# Substitutions in a minibinder against a Frankia methyltransferase

The starting design was a 63-residue minibinder that laid a helix and a strand against a class I SAM-dependent methyltransferase from Frankia, possibly one domain of a larger protein. All structures and binding outcomes here were computed, not measured.

Target: PRHGRLTIVGKTGSLPRLAGWFEDWPLPREPFDVVLAATAFHWIDPAVRVEKAAAALCPGGALATVATNHIAGGTERFFVEVQNCYERFDPTTPSNLRLRTADEIAEDDEDDEEIIRSGRFDEAVFLRYEWELSCTGAEYLDVLRTYSGHRALEPAARRGLLRCIADLIERDYRGSITKRYLTELRVARRRK

Starting binder: GEIVVTVDTNGYKEENLIEVISKIAQKVEEKLIEHEQKGKKVPNIVILLPLKMPKRLIIKIPV

In silico complex, binder last:
Amino acid sequence: PRHGRLTIVGKTGSLPRLAGWFEDWPLPREPFDVVLAATAFHWIDPAVRVEKAAAALCPGGALATVATNHIAGGTERFFVEVQNCYERFDPTTPSNLRLRTADEIAEDDEDDEEIIRSGRFDEAVFLRYEWELSCTGAEYLDVLRTYSGHRALEPAARRGLLRCIADLIERDYRGSITKRYLTELRVARRRK
Amino acid sequence: GEIVVTVDTNGYKEENLIEVISKIAQKVEEKLIEHEQKGKKVPNIVILLPLKMPKRLIIKIPV
């Protein structure tokens, strides 16, 4: 992941794409109804992120953070079986890791302490939805090629791992697998 | 290139803001994940929505 680089987009007028830090972004004169951080809020400096979001919002506006996690479900047997490929080609990776369920992720503390401590927002509301996305073996491998853990493998091991995974999908899953996701949304309304 | 997200807000009103935000977030996440499934870099984004939202909101995310 590329830390600190944020794309800022708006729906009214032409807002330029900003390659930069949210912390340094100059607030425009007119406030917004919603600040929505998609996979971004974690990367913003915690010393400033909540206060700056509050400053960008009109009273009663909302700070929304959203994250999506791959979870147990979908073609679940594939995600269990694929560990055999990893064990074969990357022996340093523990074999005890499994996809978490949506409930397990929800049991991790929902963290709104920084929002509450700021004094700028009402208590957050948390919303969750699960959804699925099917992909071909080729699509799945394209994603895996972007992962830093895969990039760190010796080239021959990486090629062997990818072939092992592709063969599994083709042979036993008819060339397609389904991933299940949990999207979690935290919404906090700015106090007046 | 751009990722284009279109959301029907059904005439946003303040009392349904969380429902509207939920629709926007769901559509944005679906499009970002679909982009990632093509092996492409997914940006870290902050989306800023104005004081009045139209019935049809179009969000263009540069990639």

The binder's first helix crossed the target's sheet, with I21 on target V34, L185 and V187, E29 hydrogen-bonded to target T68, and I33 against target W131 and Y181. The binder's second strand, I45 to L49, paired with target backbone on both sides, at T7 and V9 and along D33 to A38. Each mutant was made from the best design so far, the working design, and compared with it.

## L17K

L17K was predicted to bind far worse. Binder L17 had rested against target R189, whereas the lysine found no steady partner. The pose shifted, loosening binder I21 from target L185 and V187, and binder A25 from target V66.

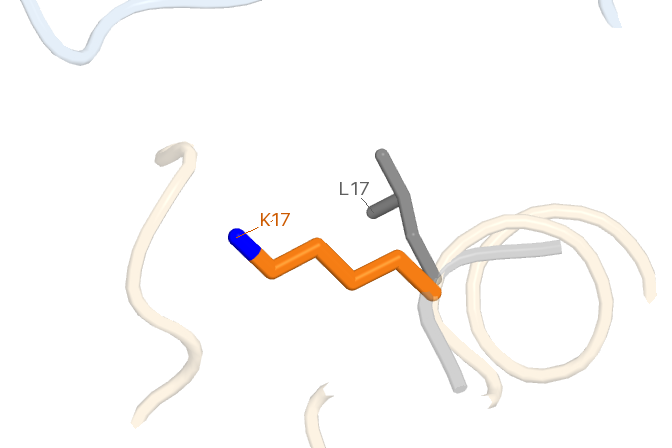
L17K, with the old binder laid onto the new pose and the old side chain gray and the new one orange; target residues, blue in these close-ups, are too distant to appear. Here and below, any dashes link polar atoms that lie close in one sampled model; the text follows the consensus of the predictions, so the two can differ.

## I24D/E29D

The I24D/E29D mutant ranked far lower. Binder position 24 lost its glancing contact with target L36. The shorter D29 still hydrogen-bonded to target T68 and added a bond to T183, but binder I21 and A25 came off target L185. Carboxylates beside a largely nonpolar surface may have been costly, though neither substitution was tested alone.

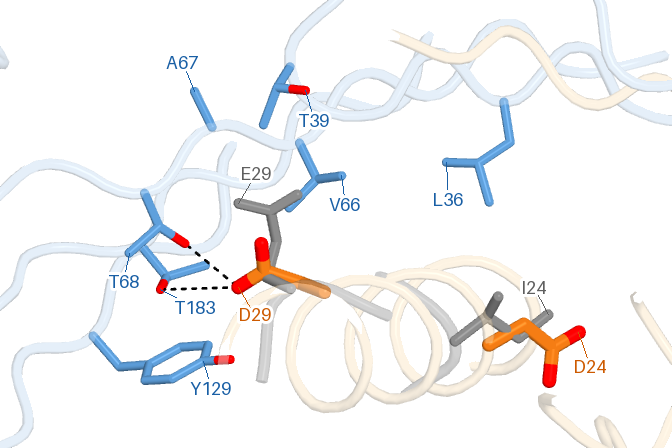
I24D/E29D with target L36, V66, T68 and T183.

## I21F

Predicted binding was much weaker with I21F. The phenylalanine kept target V34 and reached A62, but gave up L185 and V187. A rigid ring probably fitted this patch less well than the branched isoleucine.

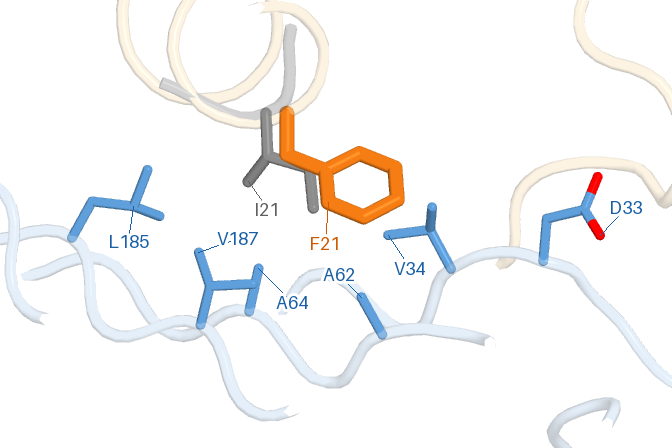
I21F with target V34, A62, L185 and V187.

## L51F

L51F reduced predicted binding. Binder position 51 kept its packing and backbone hydrogen bond with target D33 but lost C58, suggesting that the ring could not settle where leucine had.

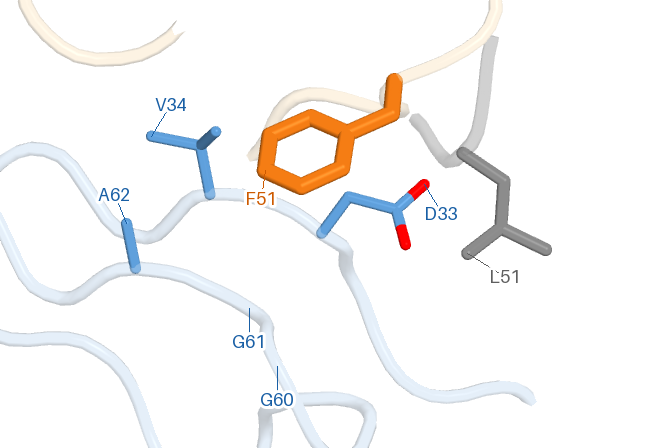
L51F near target D33, V34 and G60, with the old binder laid onto the new pose.

## Q26W

With Q26W, the binder ranked lower. Binder Q26 had packed against target Y129 and made a backbone hydrogen bond with it; tryptophan instead lay on target V66, L127, T183 and L185. The pose moved, and binder E29, E30 and I33 each lost packing, so the new hydrophobic contacts apparently came at the expense of the helix's seating.

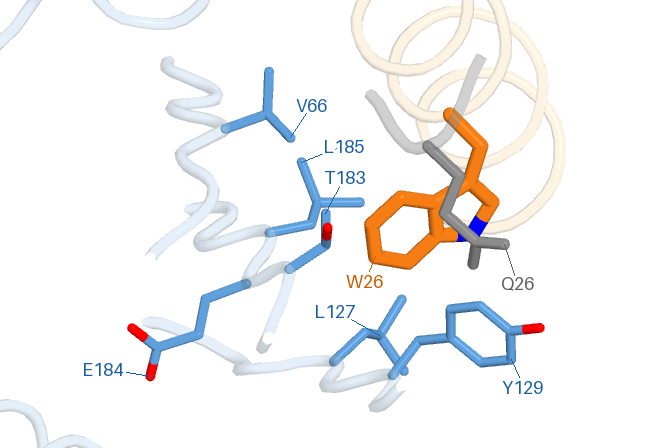
Q26W with target V66, L127, Y129, T183 and L185.

## L51Y

L51Y was far less likely to bind, by the model. Tyrosine still touched target D33, but lost both the backbone hydrogen bond and the contact with target C58. Both aromatics tried here therefore seemed to fit poorly, and the missing bond may explain tyrosine's larger penalty.

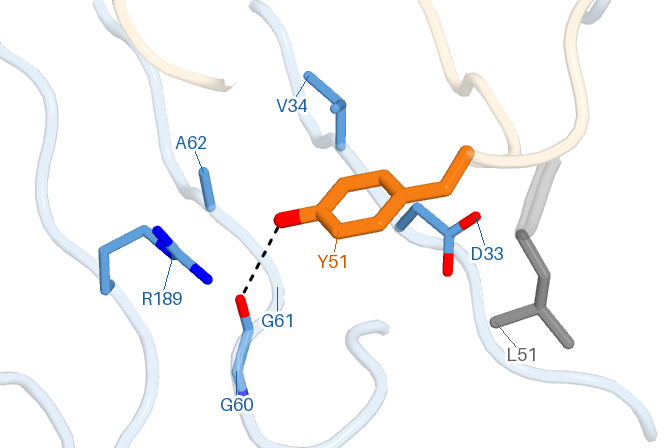
L51Y near target D33, G60 and R189, with the old binder laid onto the new pose.

## K52E/I59W

K52E/I59W ranked far lower and could not be placed reliably on the target. Binder K52 had only grazed target K11 and D33, and binder I59 target V9. Such light contacts did not explain the drop or show which substitution caused it.

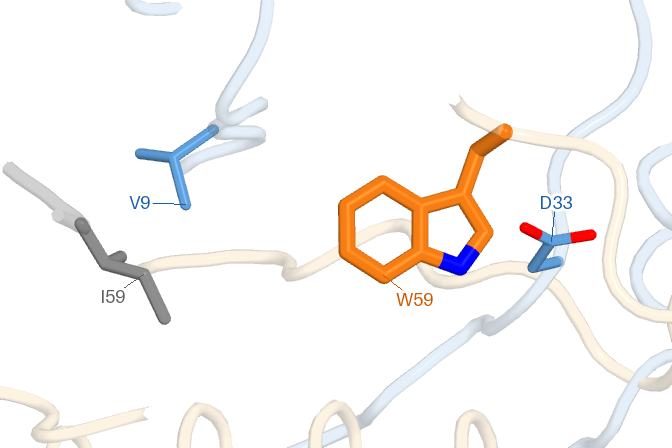
I59W near target V9 and D33, with the mutant laid onto the earlier design's pose.

## L17I/N44V

The L17I/N44V pair was predicted to bind worse. Binder I17 scarcely reached target R189. Binder V44 packed against target A40 and W43, but the asparagine's hydrogen bond to target T39 and backbone bond to T7 were gone. Either substitution could have contributed.

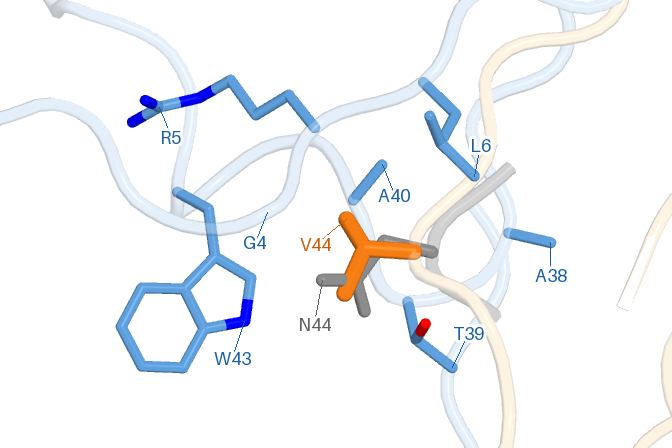
N44V with target T39, A40 and W43.

## N44H

N44H improved predicted binding and became the working design. The histidine hydrogen-bonded to the backbone of target T39 and packed against T39, A40 and W43, while its own backbone paired with target R5 instead of T7. Imidazole plausibly suited this site by offering both a polar group and a flat packing face, where valine had offered only packing.

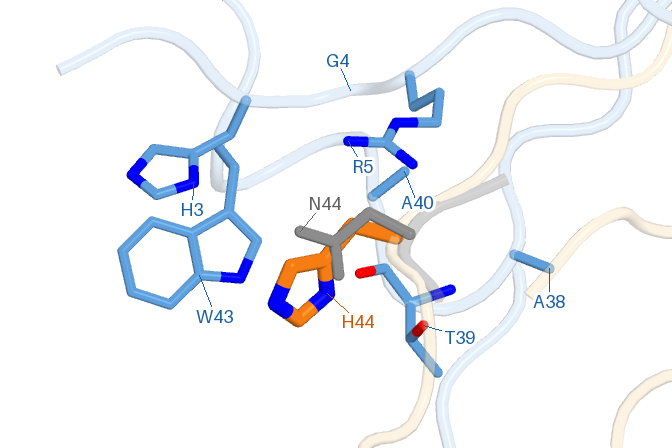
N44H with target R5, T39, A40 and W43.

## I24M/P54D

Predicted binding fell sharply with I24M/P54D, and no dependable pose emerged. Binder I24 and P54 had only brushed target L36 and K11, respectively. The contacts left the result unexplained, although disruption of the binder's own fold was a possibility.

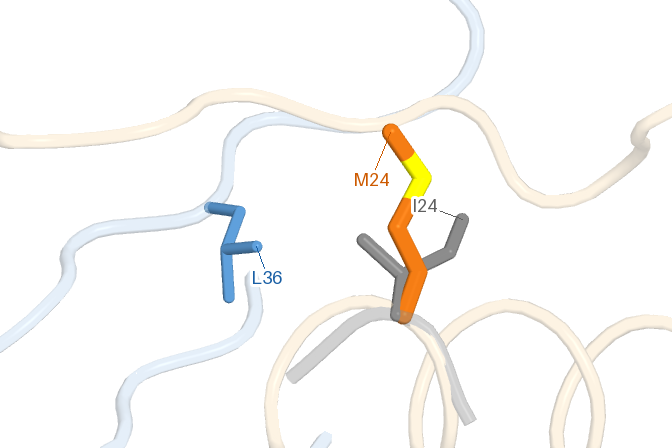
I24M near target L36, with the mutant laid onto the earlier design's pose.

## L17K with H44 in place

On the N44H background, L17K ranked far lower. The lysine again gave up leucine's packing on target R189 without finding a stable replacement. As the pose shifted, binder I21, E29 and I33 lost target L185, T183 and Y181, respectively.

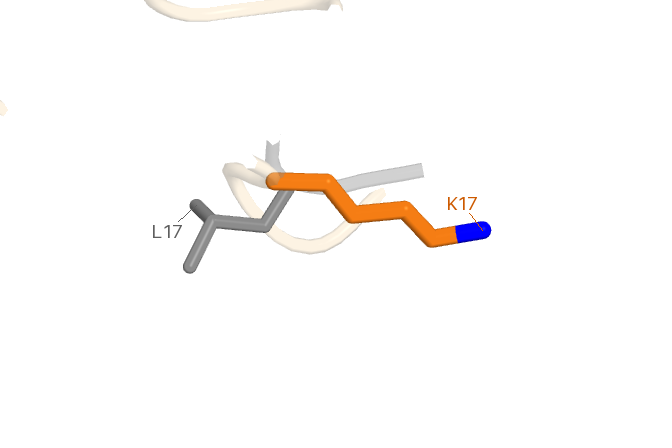
L17K, with the old binder laid onto the new pose and no target residue near enough to draw.

## L32Y

L32Y left predicted binding essentially unchanged and was not kept. Like the leucine, binder Y32 made only marginal contact with target A38, so the larger ring apparently had little to engage.

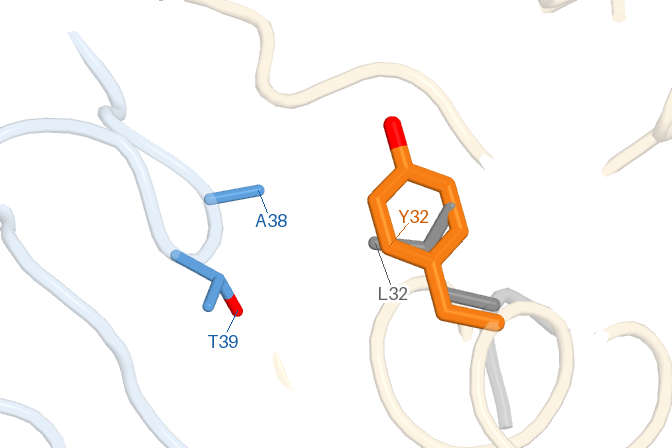
L32Y with target A38 and T39.

## E29N

The E29N mutant ranked about level with the working design and was also set aside. Binder N29 retained packing on target V66 and a hydrogen bond to T68, while losing A67, T183 and the bond to T68's backbone. Neither glutamate's length nor its charge seemed essential, so shortening alone was an unlikely explanation for I24D/E29D.

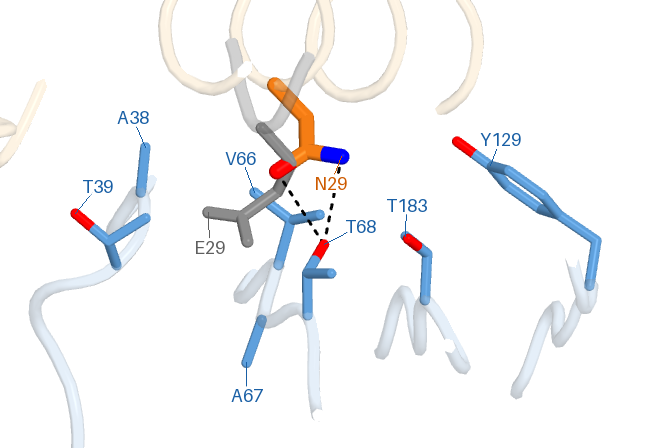
E29N with target V66, A67, T68 and T183.

## I45P

Predicted binding was stronger with I45P, which joined N44H in the working design. Proline kept the isoleucine's packing and backbone hydrogen bond with target A38; lacking an amide hydrogen, it could take part only through its carbonyl. Elsewhere, binder Q37 gained a bond to the backbone of target S134, and binder P50 reached target V9. With local contacts unchanged, the benefit may have come from stiffening the start of the strand.

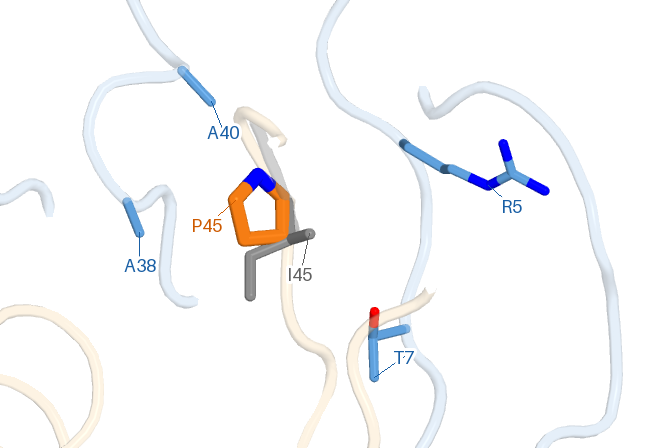
I45P with target R5, T7, A38 and A40.

## P50L

P50L was predicted to bind worse. Binder P50 had rested on target V9 and K11, whereas leucine packed on target V34 and paired with the backbone of D33 and V34, as binder L49 had done at the start. This suggested that the strand had slipped, and binder H44 lost its hold on target T39.

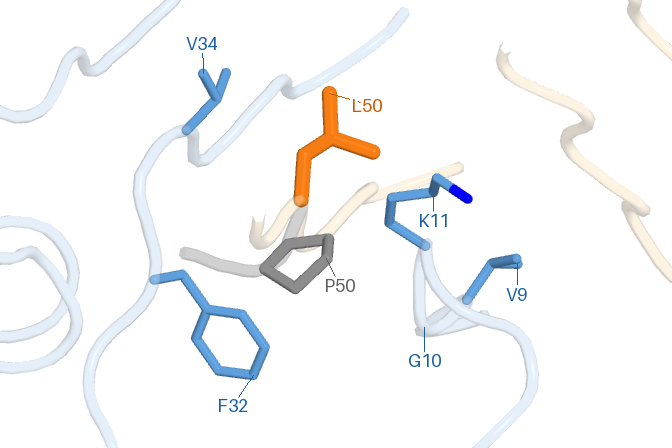
P50L with target V9, K11 and V34.

## L17K/E30R

L17K/E30R ranked higher and became the working design. Binder K17 now formed a salt bridge with target D33 and a hydrogen bond to the backbone of G60, while packing against R189 despite their like charges. Binder R30 lay on target W131 as the glutamate had, where a cation–π interaction was plausible.

Lysine had twice been unfavorable alone, and this time it had polar partners. E30R, the inherited I45P or both may have seated the helix so that it could reach them, but no mutant separated these effects.

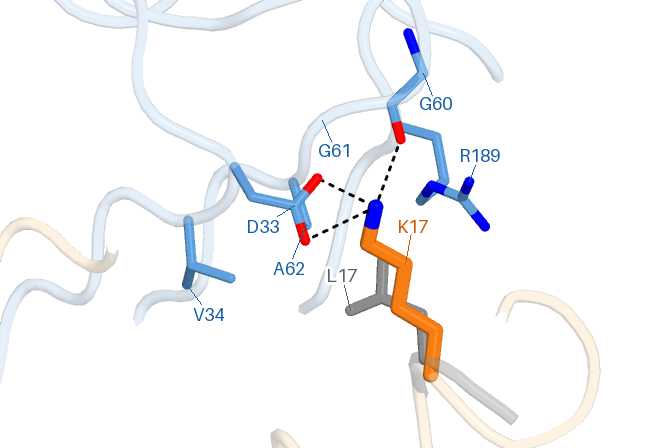
L17K with target D33, G60 and R189.

## The final design and what the target wants

The best design was L17K/E30R/N44H/I45P. It ranked far above the start, with a confidently predicted interface.

Final binder: GEIVVTVDTNGYKEENKIEVISKIAQKVERKLIEHEQKGKKVPHPVILLPLKMPKRLIIKIPV

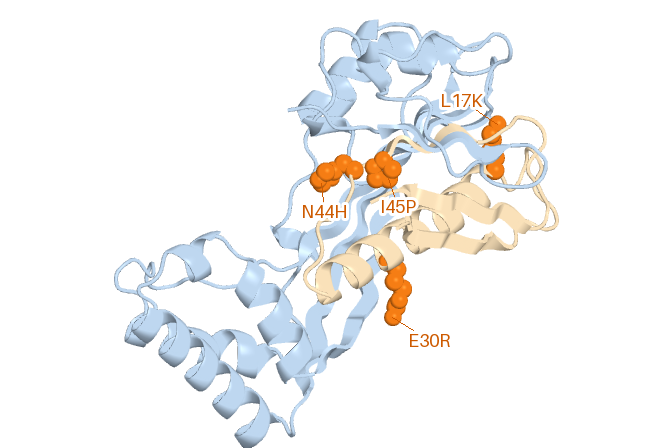
The final complex, with the target pale blue, the binder pale orange and the substituted side chains as orange spheres.

The predictions favored a strand paired with target backbone on both sides, with binder V46 to L49 supplying aliphatic side chains and L48 lying among target I8, W25, F32 and V35. At its start they favored histidine at binder position 44, against target T39, A40 and W43, and proline at 45. At its end they preferred P50 to leucine and L51 to aromatics.

Along the binder's helix, the model favored branched I21 over target V34 and V187, and a polar residue at 29 able to bond to target T68. Binder A25 and I33 supplied nonpolar packing throughout the improvements, though neither was varied. Lysine at 17 was favored only alongside R30 and P45, when it reached target D33.

By these predictions, the things to avoid were aromatic rings at binder positions 21, 26 and 51, a lysine at 17 without a partner, and new contacts gained by displacing the helix or strand. Binder positions 24, 52, 54 and 59 also called for caution, since they made little contact yet every double substitution involving them ranked far lower.